The starting design is a 67-residue minibinder modelled against a DUF429 domain-containing protein from Piscirickettsiaceae. Its second and third helices rest on a surface made of target helix and neighbouring loops. Every structure and binding outcome here is a computed prediction, and none is an experimental result.

Target sequence: MPKALYVGIDLAGPANFADTCMAIEWQGKLNIHCGCSDTDILKILAPYLGKTPVFIALDAPLTYQEGGGYRDVDRALRQHLNQHGFAKIGVMAPTMTKMVYLTLRGLRLKECLSALPQTTLFETHPGAALLFSGADYDRVCNIKSNPQALATITDFLKQQIAFKQPITQDHQAMAVAAMLSAKRAALGQVFWQFQSDIVGQPALVL

Starting binder: SKKLSKKEVQKLFKELVRYVRKLEKSGNEDVDDVIYSKFLKTAEKLLRYGNVSVEEIHRVIRKAKKR

In silico complex, binder last:
């Protein structure tokens, strides 16, 4: 197996860092970290920097549309989801009230992480990534509110990567899904990708 | 290499506070969307050139909303 670090981050806004989870795979071993500040993220990555390729997928907007509204990547992803009957999976604009502070954090992390040695960044949508990798539509839609949905998605993820750490919240499952998107992208095995025209926008990968 | 002076950082924070004030008076999501895009453009300058953290920006915004 190639020696690379695969990373997925389910990012929360700066007021809710407790909801941020980071999934890391190194040499087939998964670790999940929760409650991550930006400093915590950099500290956790530090032992690997300059020593191995690092592939990171973030569940957050890493750019925004000047003037507001949806980005070309947001419209492309929404169209792709709709074409496959997955219309219930939301794709939100980076400048919506619910999103803007998440986007602010995403802008900072993109700047910090893109400066790191041997590091490649992606944007991802873990819900979409789960769907296109074969997860049950209703279970993905209900992962936040339904413990049985979380359990089903956890079992689905265990089919793709072995791990012993329990998943007790949706943010952990979403971080693992994001990490798998980064790994697929690194191996040329994405289910879908979109390269935006927005300057500085990483590819969105599923 | 293009770092902001202390005076320029203070000016940009005042600009962020102005956007927050406008958002508090607005009830229109389309207007808010435009204002938030300007907010993010200003915040990017602070993050890139002002040696300012996201937490620092968020703290300033929370303080402004309480006044």
């Amino acid at each position: 197996m190639p020696k690379a670090l695969y990373v997925g981050i389910d990012l929360a806004g700066p007021a809710n860092f407790a909801d941020t989870c980071m999934a890391i795979e190194w040499q087939g071993k998964l670790n999940i970290h929760c409650g991550c500040s930006d400093t915590d993220i950099l500290k956790i990555l530090a032992p690997y920097l300059g020593k191995t390729p690092v592939f990171i997928a973030l569940d957050a907007p890493l750019t925004y549309q000047e003037g507001g509204g949806y980005r070309d990547v947001d419209r492309a992803l929404r169209q792709h989801l709709n074409q496959h009957g997955f219309a219930k999976i939301g794709v939100m604009a980076p400048t919506m009230t619910k999103m803007v502070y998440l986007t602010l954090r995403g802008l900072r992390l993109k700047e910090c992480l893109s400066a790191l040695p041997q590091t490649t960044l992606f944007e991802t949508h873990p819900g979409a990534a789960l769907l296109f990798s074969g997860a049950d539509y209703d279970r993905v839609c209900n992962i936040k509110s339904n413990p049985q949905a979380l359990a089903t998605i956890t079992d689905f993820l265990k089919q793709q990567i072995a791990f012993k750490q329990p998943i007790t919240q949706d943010h952990q499952a979403m971080a693992v899904a994001a990490m798998l998107s980064a790994k697929r992208a690194a191996l040329g095995q994405v289910f879908w990708q979109f390269q935006s025209d927005i300057v500085g926008q990483p590819a969105l990968v599923l | 290499s293009k770092k902001l002076s202390k005076k320029e950082v203070q000016k940009l924070f005042k600009e962020l506070v102005r956007y927050v004030r406008k958002l508090e008076k607005s009830g229109n999501e389309d207007v808010d969307d435009v204002i938030y895009s300007k907010f993010l453009k200003t915040a990017e300058k602070l993050l890139r050139y002002g040696n300012v953290s996201v937490e620092e920006i968020h703290r300033v915004i929370r303080k402004a909303k309480k006044r």

Binder helix 2 runs from the target's Thr97 and Gly67–Gly69 loop, past Tyr64 and Leu104, to Arg108 and Glu111. Helix 3 lies against the target's Pro14, Tyr101 and Leu104. Each candidate mutates the working design, the best binder so far, and is compared with it.

## Candidate 1: L47N

Leu47, late in helix 2, packs against target Arg108 and hydrogen-bonds to it through the backbone. The binder carrying L47N is predicted to underperform the starting design by a wide margin. No reliable pose emerges. Asparagine is short and polar, and probably covers the arginine's aliphatic stem poorly.

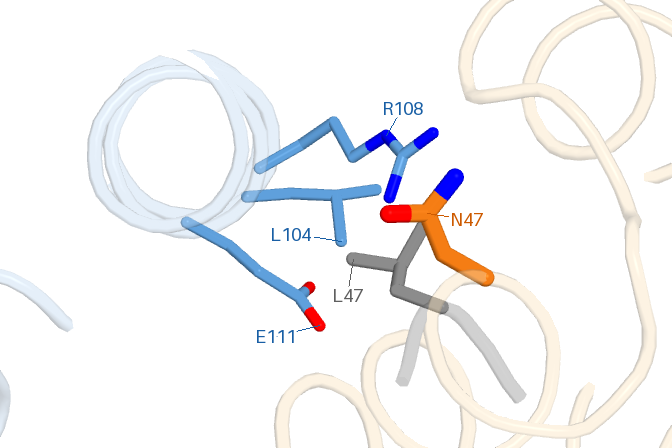
L47N near target Leu104, Arg108 and Glu111, with the old side chain gray, the new one orange and target residues blue. Each close-up shows one of several predicted models, with close polar atoms joined by dashes; the discussion ignores those that don't recur across predictions.

## Candidate 2: V54D

Val54, on helix 3, nestles among target Pro14, Leu104, Arg105 and Arg108. Under V54D, predicted binding is far worse, and the model cannot place the binder with confidence. Despite the nearby arginines, burying a carboxylate against proline and leucine likely costs too much lost hydration.

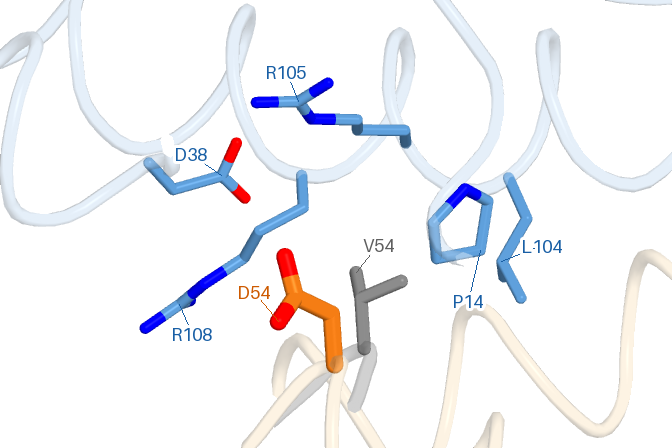
V54D, overlaid on the working design's pose, with target Pro14, Asp38, Leu104, Arg105 and Arg108.

## Candidate 3: L47H

This mutation puts histidine where Leu47 meets target Arg108. The model classes it as strongly affinity-reducing, with no dependable pose. Two polar replacements have now fared alike, suggesting that the site favors leucine's nonpolar surface and shape.

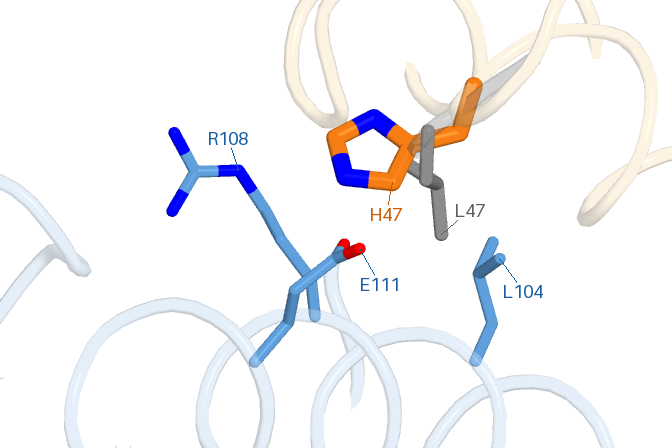
L47H beside target Leu104, Arg108 and Glu111.

## Candidate 4: E29D and Y36R

On helix 2, Glu29 hydrogen-bonds to target Thr97, while Tyr36 lies on Thr95, Thr97 and Val100. The double mutant roughly matches the working design in predicted binding and is not kept. The shorter Asp29 makes no lasting contact. Arg36 retains the tyrosine's partners, adds Met96, and hydrogen-bonds to Thr97 and the Thr95 backbone. The mutations may offset each other, or neither may matter much.

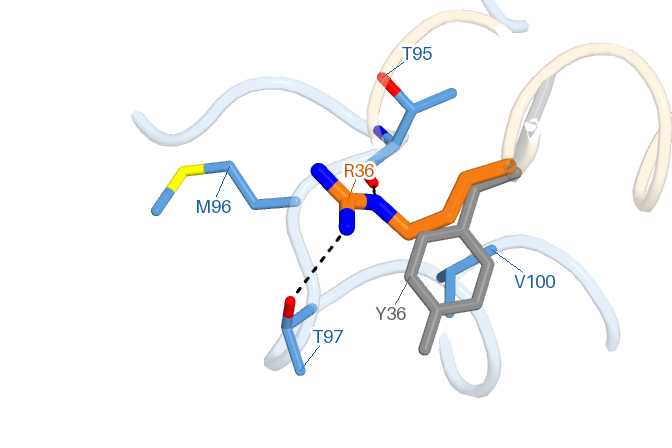
Y36R with target Thr95, Met96, Thr97 and Val100.

## Candidate 5: A43D

Ala43, on helix 2, only grazes target Leu104. With aspartate there, computed binding is much worse and the pose is uncertain. A light contact need not mean spare room: the larger, charged side chain is probably forced into nonpolar surroundings.

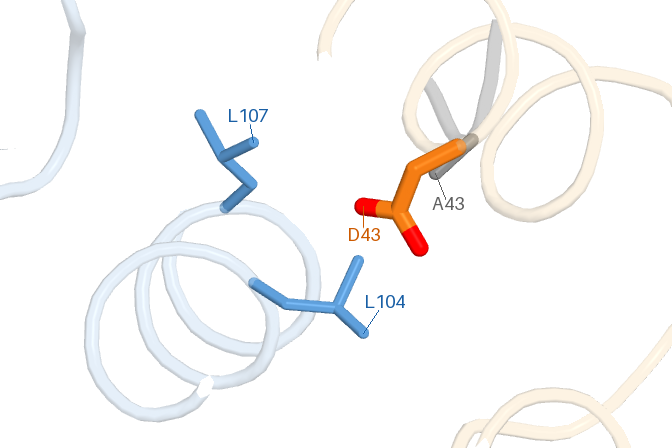
A43D, overlaid on the working design's pose, with target Leu104 and Leu107.

## Candidate 6: V34R and I61V

Val34, on helix 2, brushes target Gly67, and Ile61, on helix 3, packs against Tyr101. The pair is predicted to enhance affinity and becomes the working design. Arg34 still only brushes Gly67, and Val61 still meets Tyr101. A repulsion between binder Glu55 and target Asp38 disappears, but it also did so in candidate 4 without benefit. The contacts offer no clear explanation, and neither mutation can be credited alone.

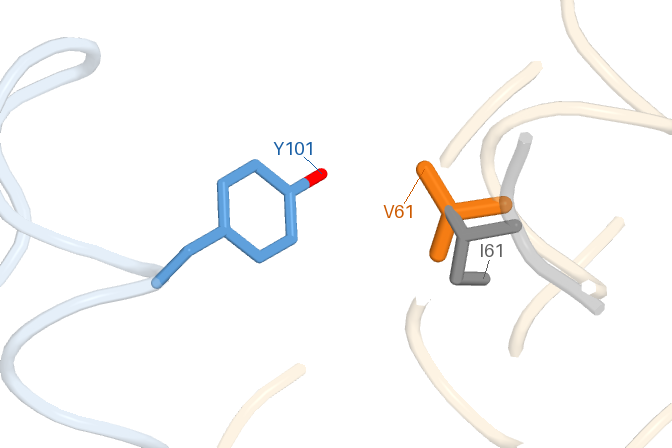
I61V against target Tyr101.

## Candidate 7: S37Q and L47Y

Ser37, on helix 2, sits against target Gly67 and hydrogen-bonds to its backbone, while Leu47 covers Arg108. This candidate is expected to underperform the working design. Gln37 bonds to Glu66 instead, and Tyr47 still touches Arg108, but the pose shifts and binder Asp33 loses its hold on Gly68, Gly69 and Thr95. New hydrogen bonds from binder Glu24 and Tyr36 apparently do not compensate. Either bulkier side chain could be displacing the helix.

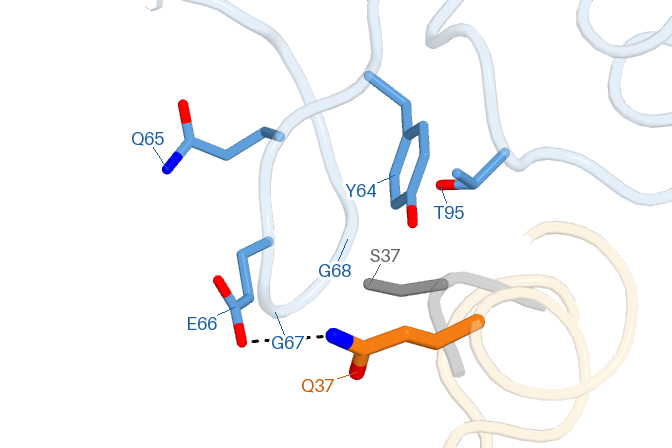
S37Q with target residues Tyr64 through Gly68, and Thr95.

## Candidate 8: A43G

Here Ala43 gives up the methyl group that skims target Leu104. Under A43G, modelled binding is worse. Gly43 remains marginally in touch, and although some contacts form elsewhere, binder Glu44 loses its hydrogen bond to Tyr64 and Val54 loses its packing on Arg108. Glycine tends to loosen helices, so alanine may suit this spot by being small, nonpolar and helix-forming.

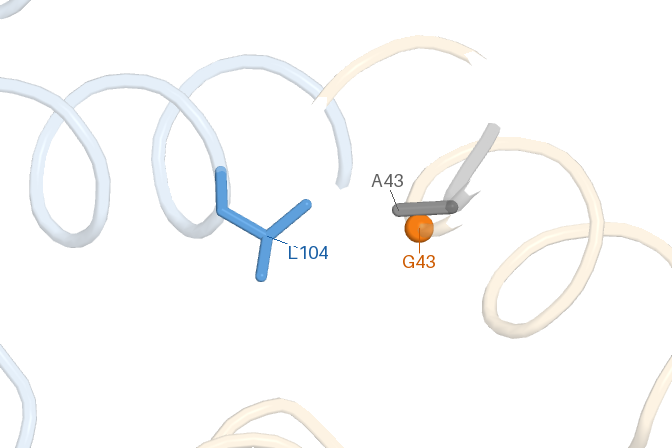
A43G next to target Leu104.

## Candidate 9: V61A

Val61 rests on target Tyr101, and this mutation trims it to a methyl group. It ranks as affinity-enhancing in the model and is carried forward. Ala61 still packs on the ring, though the backbone hydrogen bond from binder Leu47 to Arg108 goes. Plausibly, the smaller side chain lets helix 3 settle more comfortably, or alanine stabilizes the helix itself.

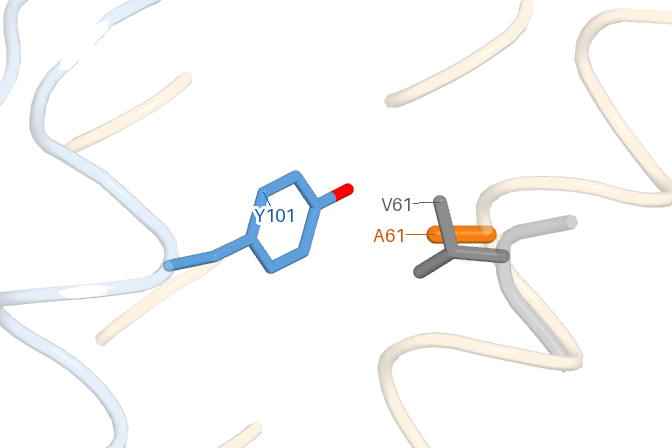
V61A against target Tyr101.

## Candidate 10: H58Y

His58, on helix 3, touches target Pro14, Ala15 and Tyr101. The H58Y binder is predicted to roughly match the working design, so histidine stays. Tyr58 has the same partners, suggesting that either flat ring can cover this patch.

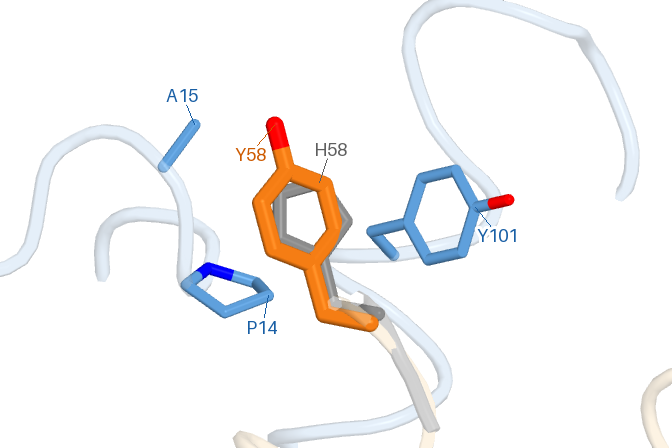
H58Y among target Pro14, Ala15 and Tyr101.

## Candidate 11: Y36L

Tyr36 spreads across target Thr95, Thr97 and Val100. With leucine in its place, predicted binding is worse. Leu36 reaches the same residues, so the contacts do not explain the drop, although a shorter side chain may cover them less fully in this design.

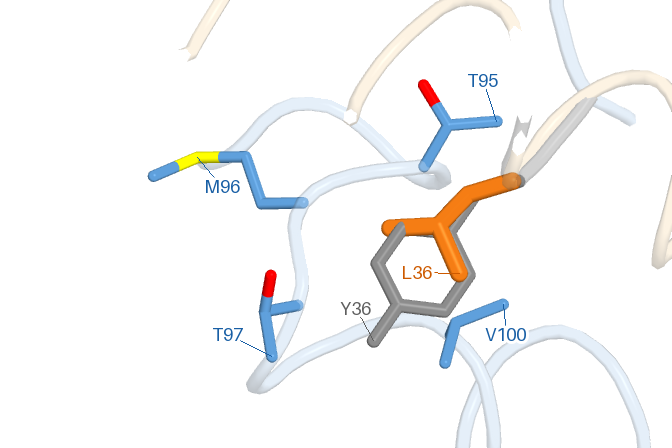
Y36L with target Thr95, Met96, Thr97 and Val100.

## Candidate 12: D33S and S37E

Asp33 packs on target Gly68 and hydrogen-bonds to Thr95 and the Gly69 backbone. One turn along helix 2, Ser37 bonds to the Gly67 backbone. Together the mutations are computed to be about affinity-neutral, and the working design stands. Ser33 keeps the aspartate's hydrogen bonds, while Glu37 trades the Gly67 bond for packing along Tyr64, Glu66, Gly67 and Gly68. A neutral total could hide opposing effects.

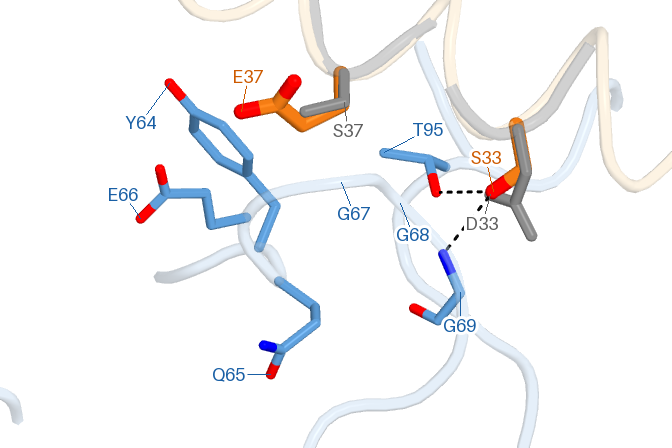
D33S and S37E along target residues Tyr64 through Gly69, and Thr95.

## Candidate 13: F39L

Phe39, on helix 2, packs against target Tyr101. The F39L binder falls short of the working design in predicted binding. Leu39 hardly reaches the tyrosine, so the loss of ring-to-ring packing is the likely cause.

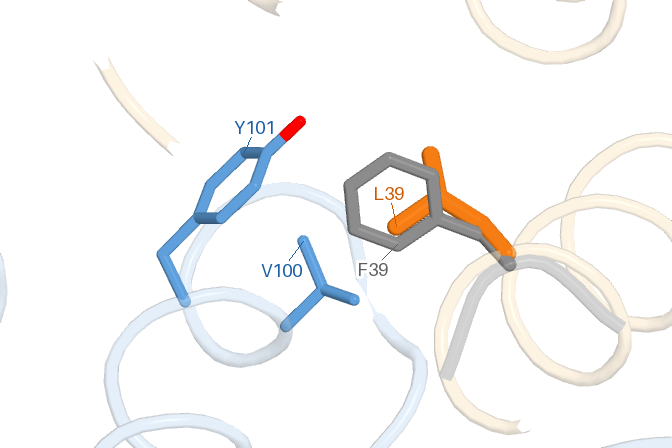
F39L near target Val100 and Tyr101.

## Candidate 14: Y36R

Arginine again replaces Tyr36 over target Thr95, Thr97 and Val100, this time alone. Predicted binding is essentially unaffected, and tyrosine stays. Arg36 again adds Met96 packing and hydrogen bonds to Thr95 and Thr97. These may only repay the loss of the ring and the cost of ordering a flexible side chain.

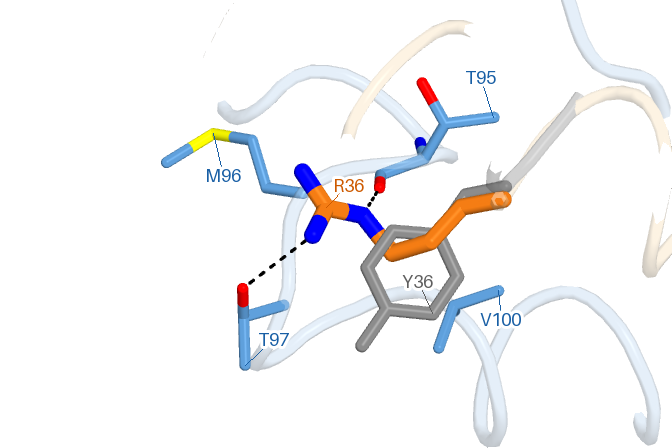
Y36R across target Thr95, Met96, Thr97 and Val100.

## Candidate 15: D33S

Asp33, which contacts target Gly68, Gly69 and Thr95, now changes on its own. The model classes D33S as affinity-enhancing, making this the working design. Ser33 keeps the bonds to Gly69 and Thr95 and packs on Thr95. Binder Glu29 also bonds to Thr97, and Arg34 settles onto Gly67. A small, neutral hydroxyl probably makes these bonds at a lower desolvation cost than a carboxylate. The result also implies that S37E cancelled this gain in candidate 12.

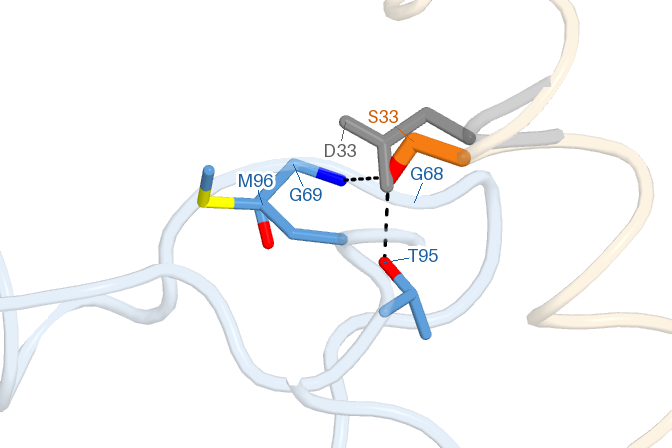
D33S with target Gly68, Gly69, Thr95 and Met96.

## Candidate 16: Y36L

With Ser33 in place, leucine again replaces Tyr36 on target Thr95, Thr97 and Val100. This time the mutant about equals the working design in predicted binding, and it is not adopted. Leu36 swaps Thr97 for Met96, and binder Glu29 loses its Thr97 bonds. However, binder Ser33 gains a bond to the Thr95 backbone, and Phe39 reaches Val100. These adjustments may explain why a mutation that hurt earlier is now tolerated.

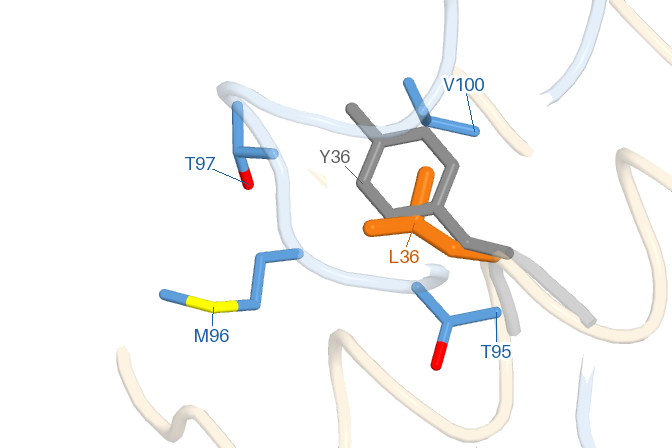
Y36L beside target Thr95, Met96, Thr97 and Val100.

## Candidate 17: Y36L and S37A

The same Tyr36 replacement is paired with alanine at Ser37, which packs on target Tyr64 and Gly67 and bonds to the Gly67 backbone. Modelled binding is about unchanged, so neither mutation is kept. Leu36 behaves as in candidate 16, and Ala37 keeps the packing without the hydrogen bond. At least alongside Leu36, that bond appears dispensable.

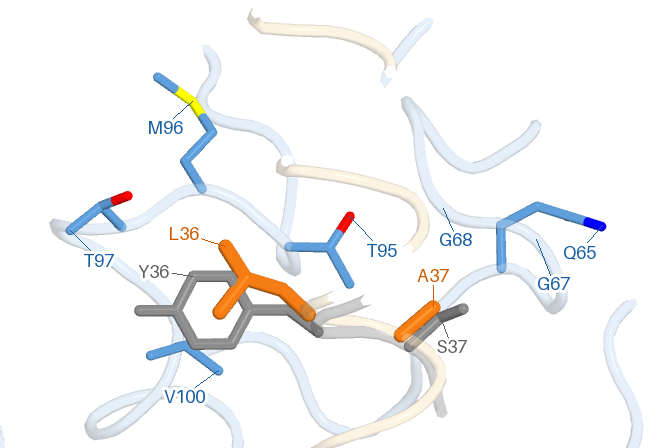
Y36L and S37A with target Gln65, Gly67, Gly68, Thr95, Met96, Thr97 and Val100.

## The final design and what the target favors

Candidate 15 is the best overall, differing from the start by D33S, V34R and I61A. It is predicted to bind far better than the starting design, with a confidently modelled interface.

Final binder: SKKLSKKEVQKLFKELVRYVRKLEKSGNEDVDSRIYSKFLKTAEKLLRYGNVSVEEIHRVARKAKKR

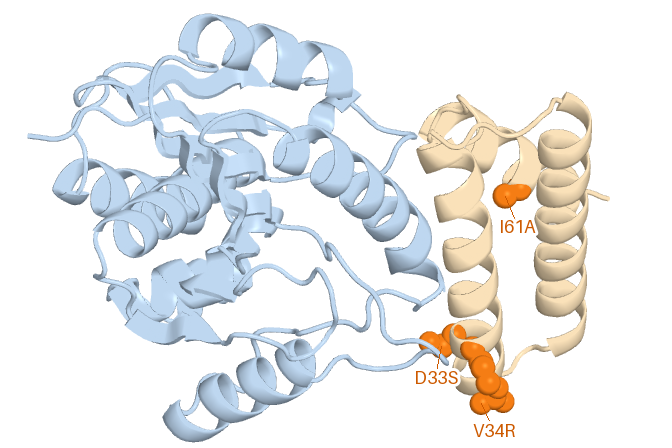
The final complex, with the target pale blue, the binder pale orange and side chains that differ from the start as orange spheres.

The predictions favor a nonpolar center around the target's Leu104 and the stem of Arg108, with alanine at binder position 43, leucine at 47 and valine at 54. Binder Leu40 and Ile57 also pack here, and Lys41, Glu44 and Arg48 make polar links to target Glu66, Tyr64 and Glu111, though none of these was varied. Around target Tyr101, the preference is for an aromatic ring at binder position 39, histidine or tyrosine at 58, and a small alanine at 61.

Along the target's glycine loop and Thr95, the model favors a neutral serine at binder position 33 and a small residue at 37. Position 36 accepts tyrosine or arginine, while leucine's fit depends on its neighbours. The changes to avoid, by these predictions, are aspartate at 43 or 54, asparagine or histidine at 47, glycine at 43, leucine at 39, and enlarging 37 and 47 together.